The starting design is an antibody Fv modeled against Dmd, where it lies across a helix and the neighboring strands and loops.

Target sequence: MKTKKEIKEQRKELKDSATSVSLVKKGDKRIASPSRICSLCGQQLSGMNYTKGKALSKVNHFHLQYSKYIYFDICADINNCYKNLRKRGEMD

Starting design: VH: QVQLVQSGAEVKKPGASVKVSCKASGYTFLFSIINWMRQAPGQGLEWMGWIVPLTGSPTYADKFQGRVTFTLDTSISTAYMELSRLRSDDTAVYYCARSDFRFPLMDYWGQGTLVTVSS VL: DVVMTQSPLSLPVTLGQPASISCRSSQSLVNSNGKNMLHWYLQKPGQSPQLLIYLASNRFSGVPDRFSGSGSGTDFTLKISRVEAEDVGVYYCMQAEEPPFTFGQGTKLEIK

In silico complex, binder last:
Amino acid sequence: MKTKKEIKEQRKELKDSATSVSLVKKGDKRIASPSRICSLCGQQLSGMNYTKGKALSKVNHFHLQYSKYIYFDICADINNCYKNLRKRGEMD
Amino acid sequence: QVQLVQSGAEVKKPGASVKVSCKASGYTFLFSIINWMRQAPGQGLEWMGWIVPLTGSPTYADKFQGRVTFTLDTSISTAYMELSRLRSDDTAVYYCARSDFRFPLMDYWGQGTLVTVSS
Amino acid sequence: DVVMTQSPLSLPVTLGQPASISCRSSQSLVNSNGKNMLHWYLQKPGQSPQLLIYLASNRFSGVPDRFSGSGSGTDFTLKISRVEAEDVGVYYCMQAEEPPFTFGQGTKLEIK
Repeated sequence: MKTKKEIKEQRKELKDSATSVSLVKKGDKRIASPSRICSLCGQQLSGMNYTKGKALSKVNHFHLQYSKYIYFDICADINNCYKNLRKRGEMD
Repeated sequence: QVQLVQSGAEVKKPGASVKVSCKASGYTFLFSIINWMRQAPGQGLEWMGWIVPLTGSPTYADKFQGRVTFTLDTSISTAYMELSRLRSDDTAVYYCARSDFRFPLMDYWGQGTLVTVSS
Repeated sequence: DVVMTQSPLSLPVTLGQPASISCRSSQSLVNSNGKNMLHWYLQKPGQSPQLLIYLASNRFSGVPDRFSGSGSGTDFTLKISRVEAEDVGVYYCMQAEEPPFTFGQGTKLEIK
């Protein structure tokens, strides 16, 4: 069972250790993947643009780059992480 | 104190599979990478690939693609390596090691697991 | 794949004398941040490898200061200023710039 303190610390660790952090707004069409998922809570962050068949950001998120081959995404709003983890039974 | 503890030695016949475990402690399992290497008797080290616990995403060296599978049980901070269709030249000590996200360096290694493949 | 070539492959040394091991890569190991993605490991007899030097020149925690690393790009050197009995084993360089990550053949250091 995860705590709010753990999630807050994990998000800080991930952001602080990243080589770069980019805020991706909902609606952004300049992303490469329709399958972005929050690494902490599993929230679907992107999807297909029905009209154009290209990727579209569906949720505000941070894109975290660490190295050439390692990158992660997390929800921009930590409360979204709390909500999703509670729904999955992984947080009180 | 970072520690990686691997499962015990195994003897297998050609054509079988082996699954080696690697239990991590002393750090946040999700915030690192688990690498797998092997070392045949009297030989050098060979990287087999890695898995990212945060996402569950594996990467395999081309040589092992199709025969090796990396899995995780994050609830017990454990990584697994399964190698199938074993051959006698798969006889080796298999190691897990952790890496930092930014600098793929293997700073802490497991003790190794000898897998002997003989008929 | 990046080929890592070590020399010498066998290195007999008198106790208290210096030792030097060379490692050459088939391509530059400098990443986009200017870091040399080259690490050195020691495998003592009967043990798993242990990290000595990371990013070409940084000593890992607990490693004695008689060990030093230098070099950049494609040519790297590990030096031991005064060899002790506990330094016996096989030394490996490893490149971490381009998967698959690859090791040199190893340099066996022995006391003569």

Every structure and binding outcome here comes from prediction, and none has been measured. Numbering is sequential along each chain and follows no antibody scheme. Binder residues carry the prefix VH or VL, and unprefixed residues belong to the target.

In CDR-H1, VH F31 rests on the helix at Q10, E13 and L14. VH I33 and VH W50 meet I70, while VH V52, VH L54 and VH T55 of CDR-H2 gather around F72, with VH L54 also reaching L14 and S39. In CDR-H3, VH F101 lies against Y66, I70 and F72 and makes a backbone hydrogen bond to S67, and VH R102 leans on Y66. In CDR-L3, VL E98 forms a salt bridge with K68 and a hydrogen bond to Y69, and VL P99 sits against Y69. This design is the first running best.

The modeled complex suggests that VH F31->W, versus the running best, greatly loosens binding. The phenylalanine lies along Q10, E13 and L14, but the tryptophan design has no reliable placement, so its contacts cannot be read. The larger double ring may not fit against the helix.

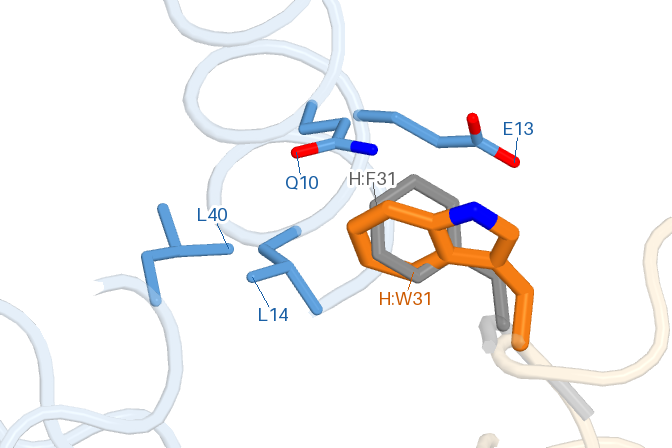
VH F31->W beside target Q10, E13, L14 and L40, with the old side chain gray, the new one orange and target residues blue. These views use one predicted model apiece and draw its polar contacts as dashes; only those that persist from model to model count as bonds in the text.

VH F31->H seems, in the prediction, to hurt binding badly. Again the model cannot settle on a complex. Histidine is smaller than phenylalanine, so bulk alone is an unlikely explanation, and its polar ring is probably a poor partner for L14.

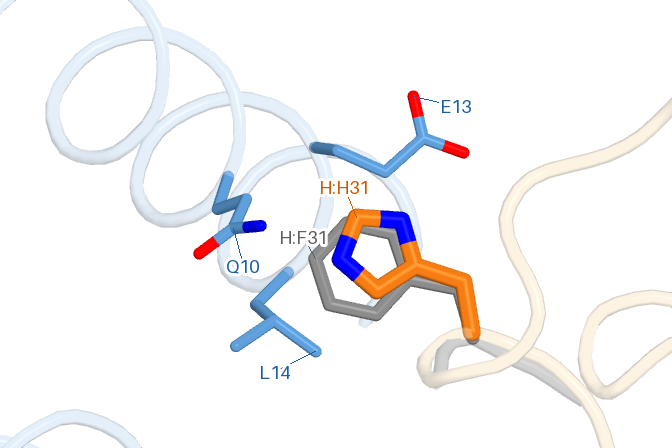
VH F31->H laid onto the earlier design's pose, with target Q10, E13 and L14.

For VH L54->N, the predicted binding outlook is negative. The leucine spans L14, S39 and F72, linking helix and strand, whereas the asparagine design is not placed with confidence. The two side chains are similar in size, which suggests that the cost lies in putting a polar amide against mostly nonpolar neighbors.

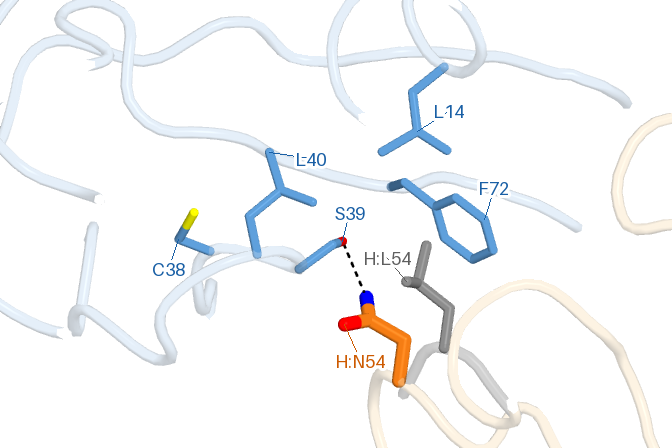
VH L54->N with target L14, C38, S39, L40 and F72.

The VH F31->Y design is predicted to lose much of its affinity. No dependable arrangement replaces the contacts with Q10, E13 and L14. Tyrosine adds only a hydroxyl, so the site may lack either room for that group or a hydrogen-bond partner to repay its burial.

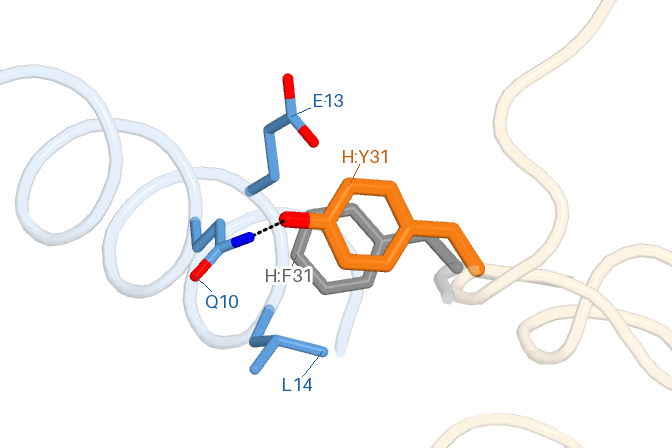
VH F31->Y with target Q10, E13 and L14.

For VH F31->R, the model expects binding to fall sharply. Arginine could in principle pair with E13, but no trustworthy pose emerges to support such a bridge. A long, charged side chain is presumably a poor substitute for nonpolar cover over L14.

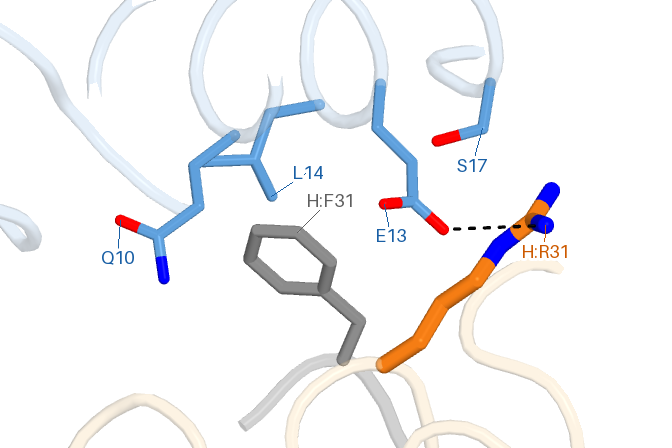
VH F31->R with target Q10, E13, L14 and S17.

Computed binding for VL E98->Y is about unaltered. The salt bridge to K68 and the hydrogen bond to Y69 disappear, and the tyrosine only grazes those residues. Meanwhile, VL E97 gains a backbone hydrogen bond to Y69. That bond may offset the loss, or the original polar contacts may be worth little in competition with water. The starting design remains the running best.

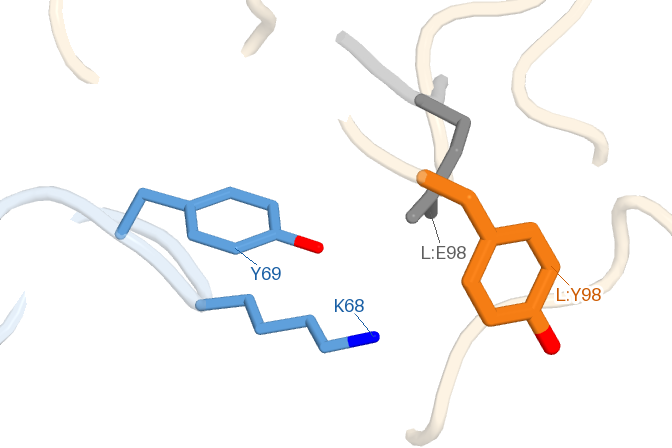
VL E98->Y with target K68 and Y69.

Modeling suggests that VH F101->E loosens binding severely. The phenylalanine touches Y66, I70 and F72 at once, and with glutamate the Fv finds no convincing position. A carboxylate is costly to strip of water, and this aromatic and aliphatic patch probably offers little in return.

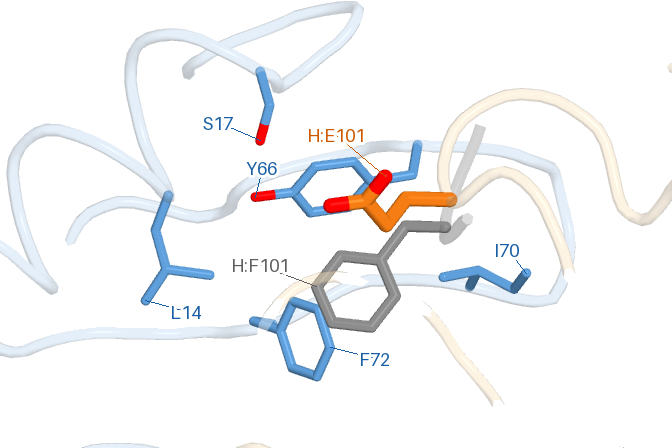
VH F101->E with target L14, S17, Y66, I70 and F72.

VH F31->L seems to help binding in the model. Leucine contacts the same Q10, E13 and L14, so the partners alone do not explain the gain. Set beside the other substitutions here, the result suggests that a compact, nonpolar side chain fits the helix more comfortably than a ring or a charge. The change is carried forward into the running best.

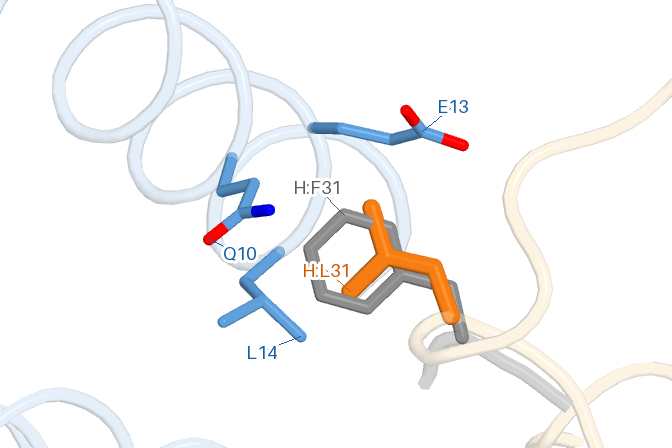
VH F31->L with target Q10, E13 and L14.

For VH L30->H/VH L54->K, the computed outlook is strongly negative. Beforehand, VH L30 only brushes Q10, while VH L54 lies against L14, S39 and F72. Afterward, the complex is too uncertain to interpret. A charge in that nonpolar site is a plausible cause, in keeping with the asparagine result, but the two changes cannot be separated.

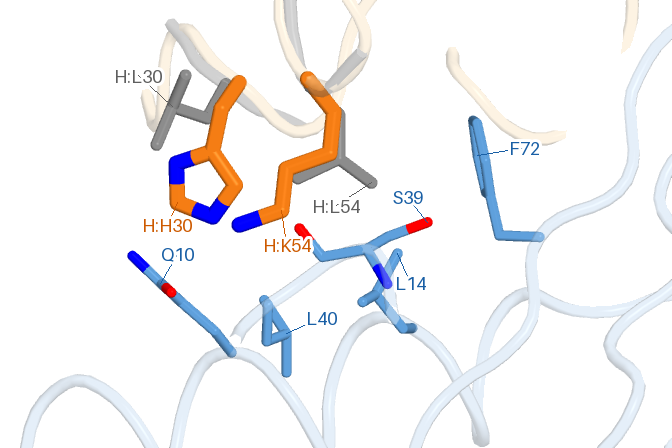
VH L30->H/VH L54->K laid onto the earlier design's pose, with target Q10, L14, S39, L40 and F72.

The VH L31->M/VH F101->M design loses predicted affinity. VH M31 keeps E13 and L14 but gives up Q10. VH M101 still meets Y66, I70 and F72, and it shows the backbone hydrogen bond to S67, which the model of the running best lacks. Flexible methionines may pay more to adopt a fixed shape, although this pair does not show which change is responsible.

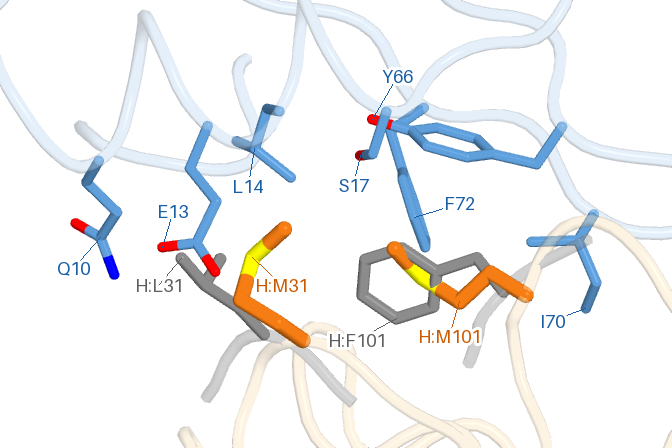
VH L31->M/VH F101->M with target Q10, E13, L14, Y66, I70 and F72.

For VH V52->Y, the model expects a steep fall in binding. Valine sits against F72, and the tyrosine design yields no credible pose. With VH L54, VH T55 and VH F101 already around the same target ring, there is probably too little space for a much larger side chain.

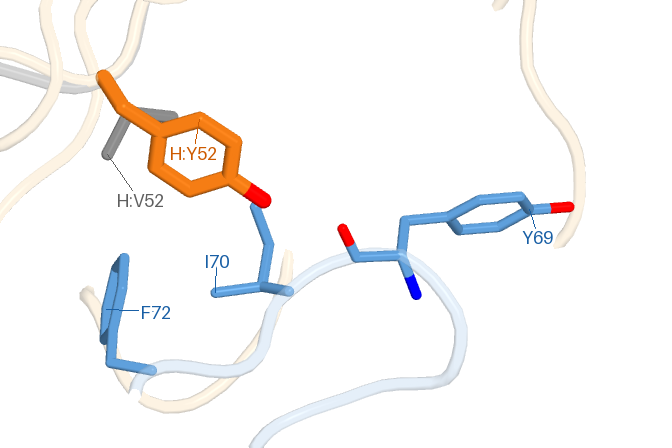
VH V52->Y laid onto the earlier design's pose, with target Y69, I70 and F72.

Computed binding for VL P99->L is much tighter. Leucine keeps the contact with Y69 and adds a backbone hydrogen bond to it, and VH W50 now meets Y69 as well. Proline has no amide hydrogen and restricts the backbone, so replacing it may free CDR-L3 to bond with the target loop and seat Y69 between the two chains. The change joins VH F31->L in the running best.

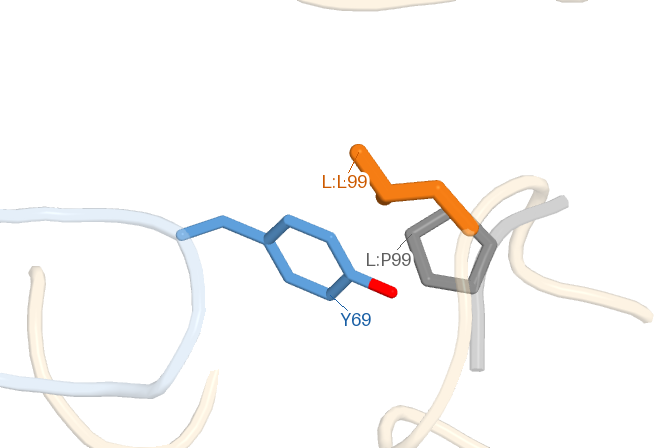
VL P99->L with target Y69.

The prediction suggests that VH L54->K/VL L99->I greatly loosens binding. No reliable complex remains to show what becomes of the contacts with L14, S39 and F72, or those with Y69. Both designs containing VH K54 fare very poorly, which casts suspicion on the lysine. It is never tested alone, however, and isoleucine, which branches next to the backbone, could also disturb CDR-L3.

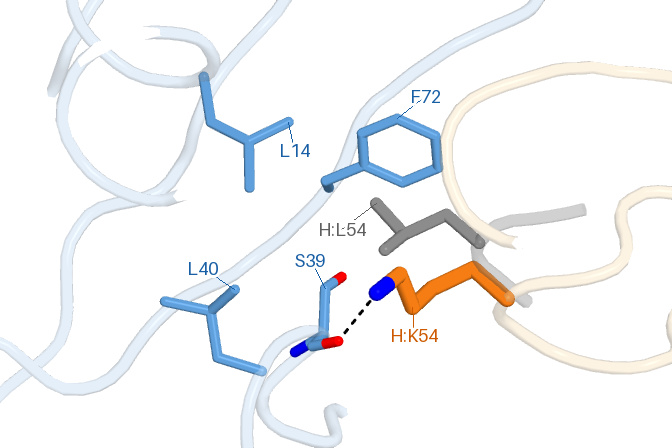
VH L54->K with target L14, S39, L40 and F72.

VH F101->Y/VH R102->V seems to matter little for modeled binding. Tyrosine preserves the contacts with Y66, I70 and F72 and the backbone hydrogen bond to S67, while valine touches Y66 as arginine does. Unless opposing effects cancel, VH 101 has room for a hydroxyl and VH 102 does not need its charge. Neither change is carried forward.

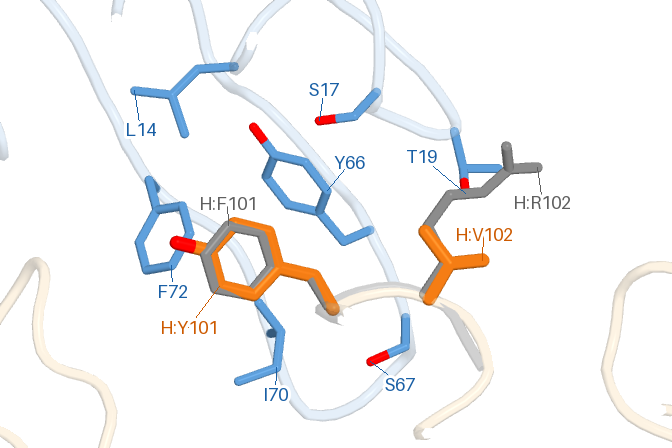
VH F101->Y/VH R102->V with target residues including Y66, S67, I70 and F72.

For VH F101->M alone, the predicted outlook is negative. The contacts with Y66, I70 and F72 and the bond to S67 all persist, so they do not account for the decline. A flat, rigid ring probably fills this aromatic patch better than a flexible chain. The change may therefore explain at least part of the earlier double-methionine result.

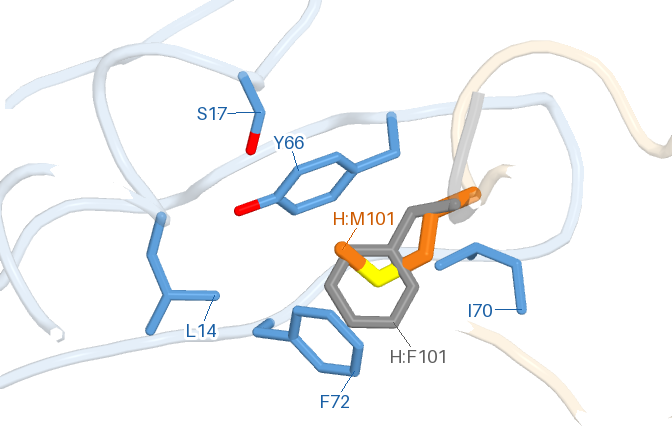
VH F101->M with target L14, S17, Y66, I70 and F72.

The VH L30->I/VH P104->L design is predicted to gain affinity. VH I30 settles against Q10, which the leucine only skims. VH L104 lightly touches S67 and I70, whereas the proline has no steady target contact. Closer packing on the helix, a less constrained CDR-H3, or both could be responsible, and both changes are kept.

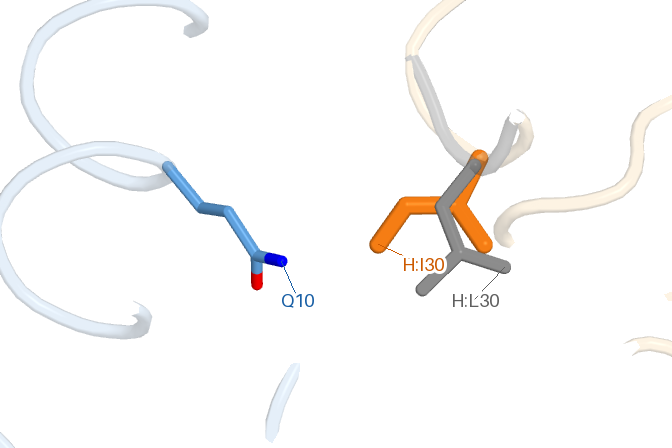
VH L30->I with target Q10.

This last design is the best overall, with predicted binding far better than that of the start and a confidently modeled interface. It carries VH L30->I/VH F31->L/VH P104->L/VL P99->L.

Final design: VH: QVQLVQSGAEVKKPGASVKVSCKASGYTFILSIINWMRQAPGQGLEWMGWIVPLTGSPTYADKFQGRVTFTLDTSISTAYMELSRLRSDDTAVYYCARSDFRFLLMDYWGQGTLVTVSS VL: DVVMTQSPLSLPVTLGQPASISCRSSQSLVNSNGKNMLHWYLQKPGQSPQLLIYLASNRFSGVPDRFSGSGSGTDFTLKISRVEAEDVGVYYCMQAEELPFTFGQGTKLEIK

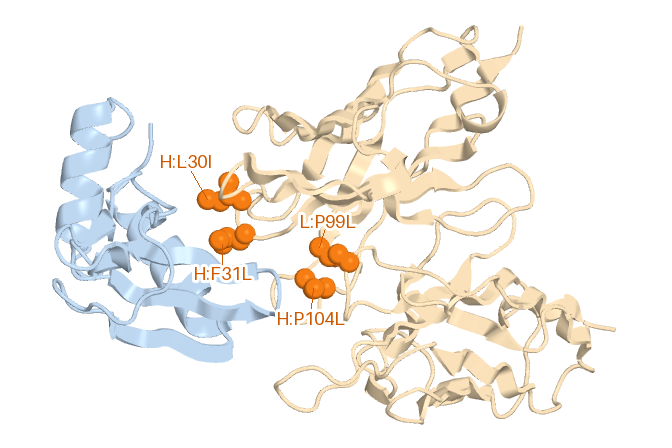
The whole final complex, with the target pale blue, the binder pale orange and the side chains that differ from the start as orange spheres.

In the final model, VH I30 covers Q10 while VH L31 covers E13 and L14. VH W50 touches both Y69 and I70, the cluster around F72 is intact, and VL E97 joins VL E98 in forming salt bridges with K68.

Against this target, the predictions favor closely fitted nonpolar side chains. On the helix, they prefer leucine at VH 31 to phenylalanine, and strongly disfavor tryptophan, tyrosine, histidine and arginine. Around F72, they favor a small side chain such as valine at VH 52 and a hydrophobic one such as leucine at VH 54. The patch of Y66, I70 and F72 is best served by an aromatic ring at VH 101. At Y69, they favor leucine over proline at VL 99, where it provides both packing and a backbone hydrogen bond. VH I30 and VH L104 are favored as a pair, while the charges at VL 98 and VH 102 appear replaceable. The substitutions to avoid, on these predictions, are those that add bulk at VH 31 or VH 52, bring polarity or charge to VH 31 or VH 54, or trade the ring at VH 101 for an acid or a flexible chain.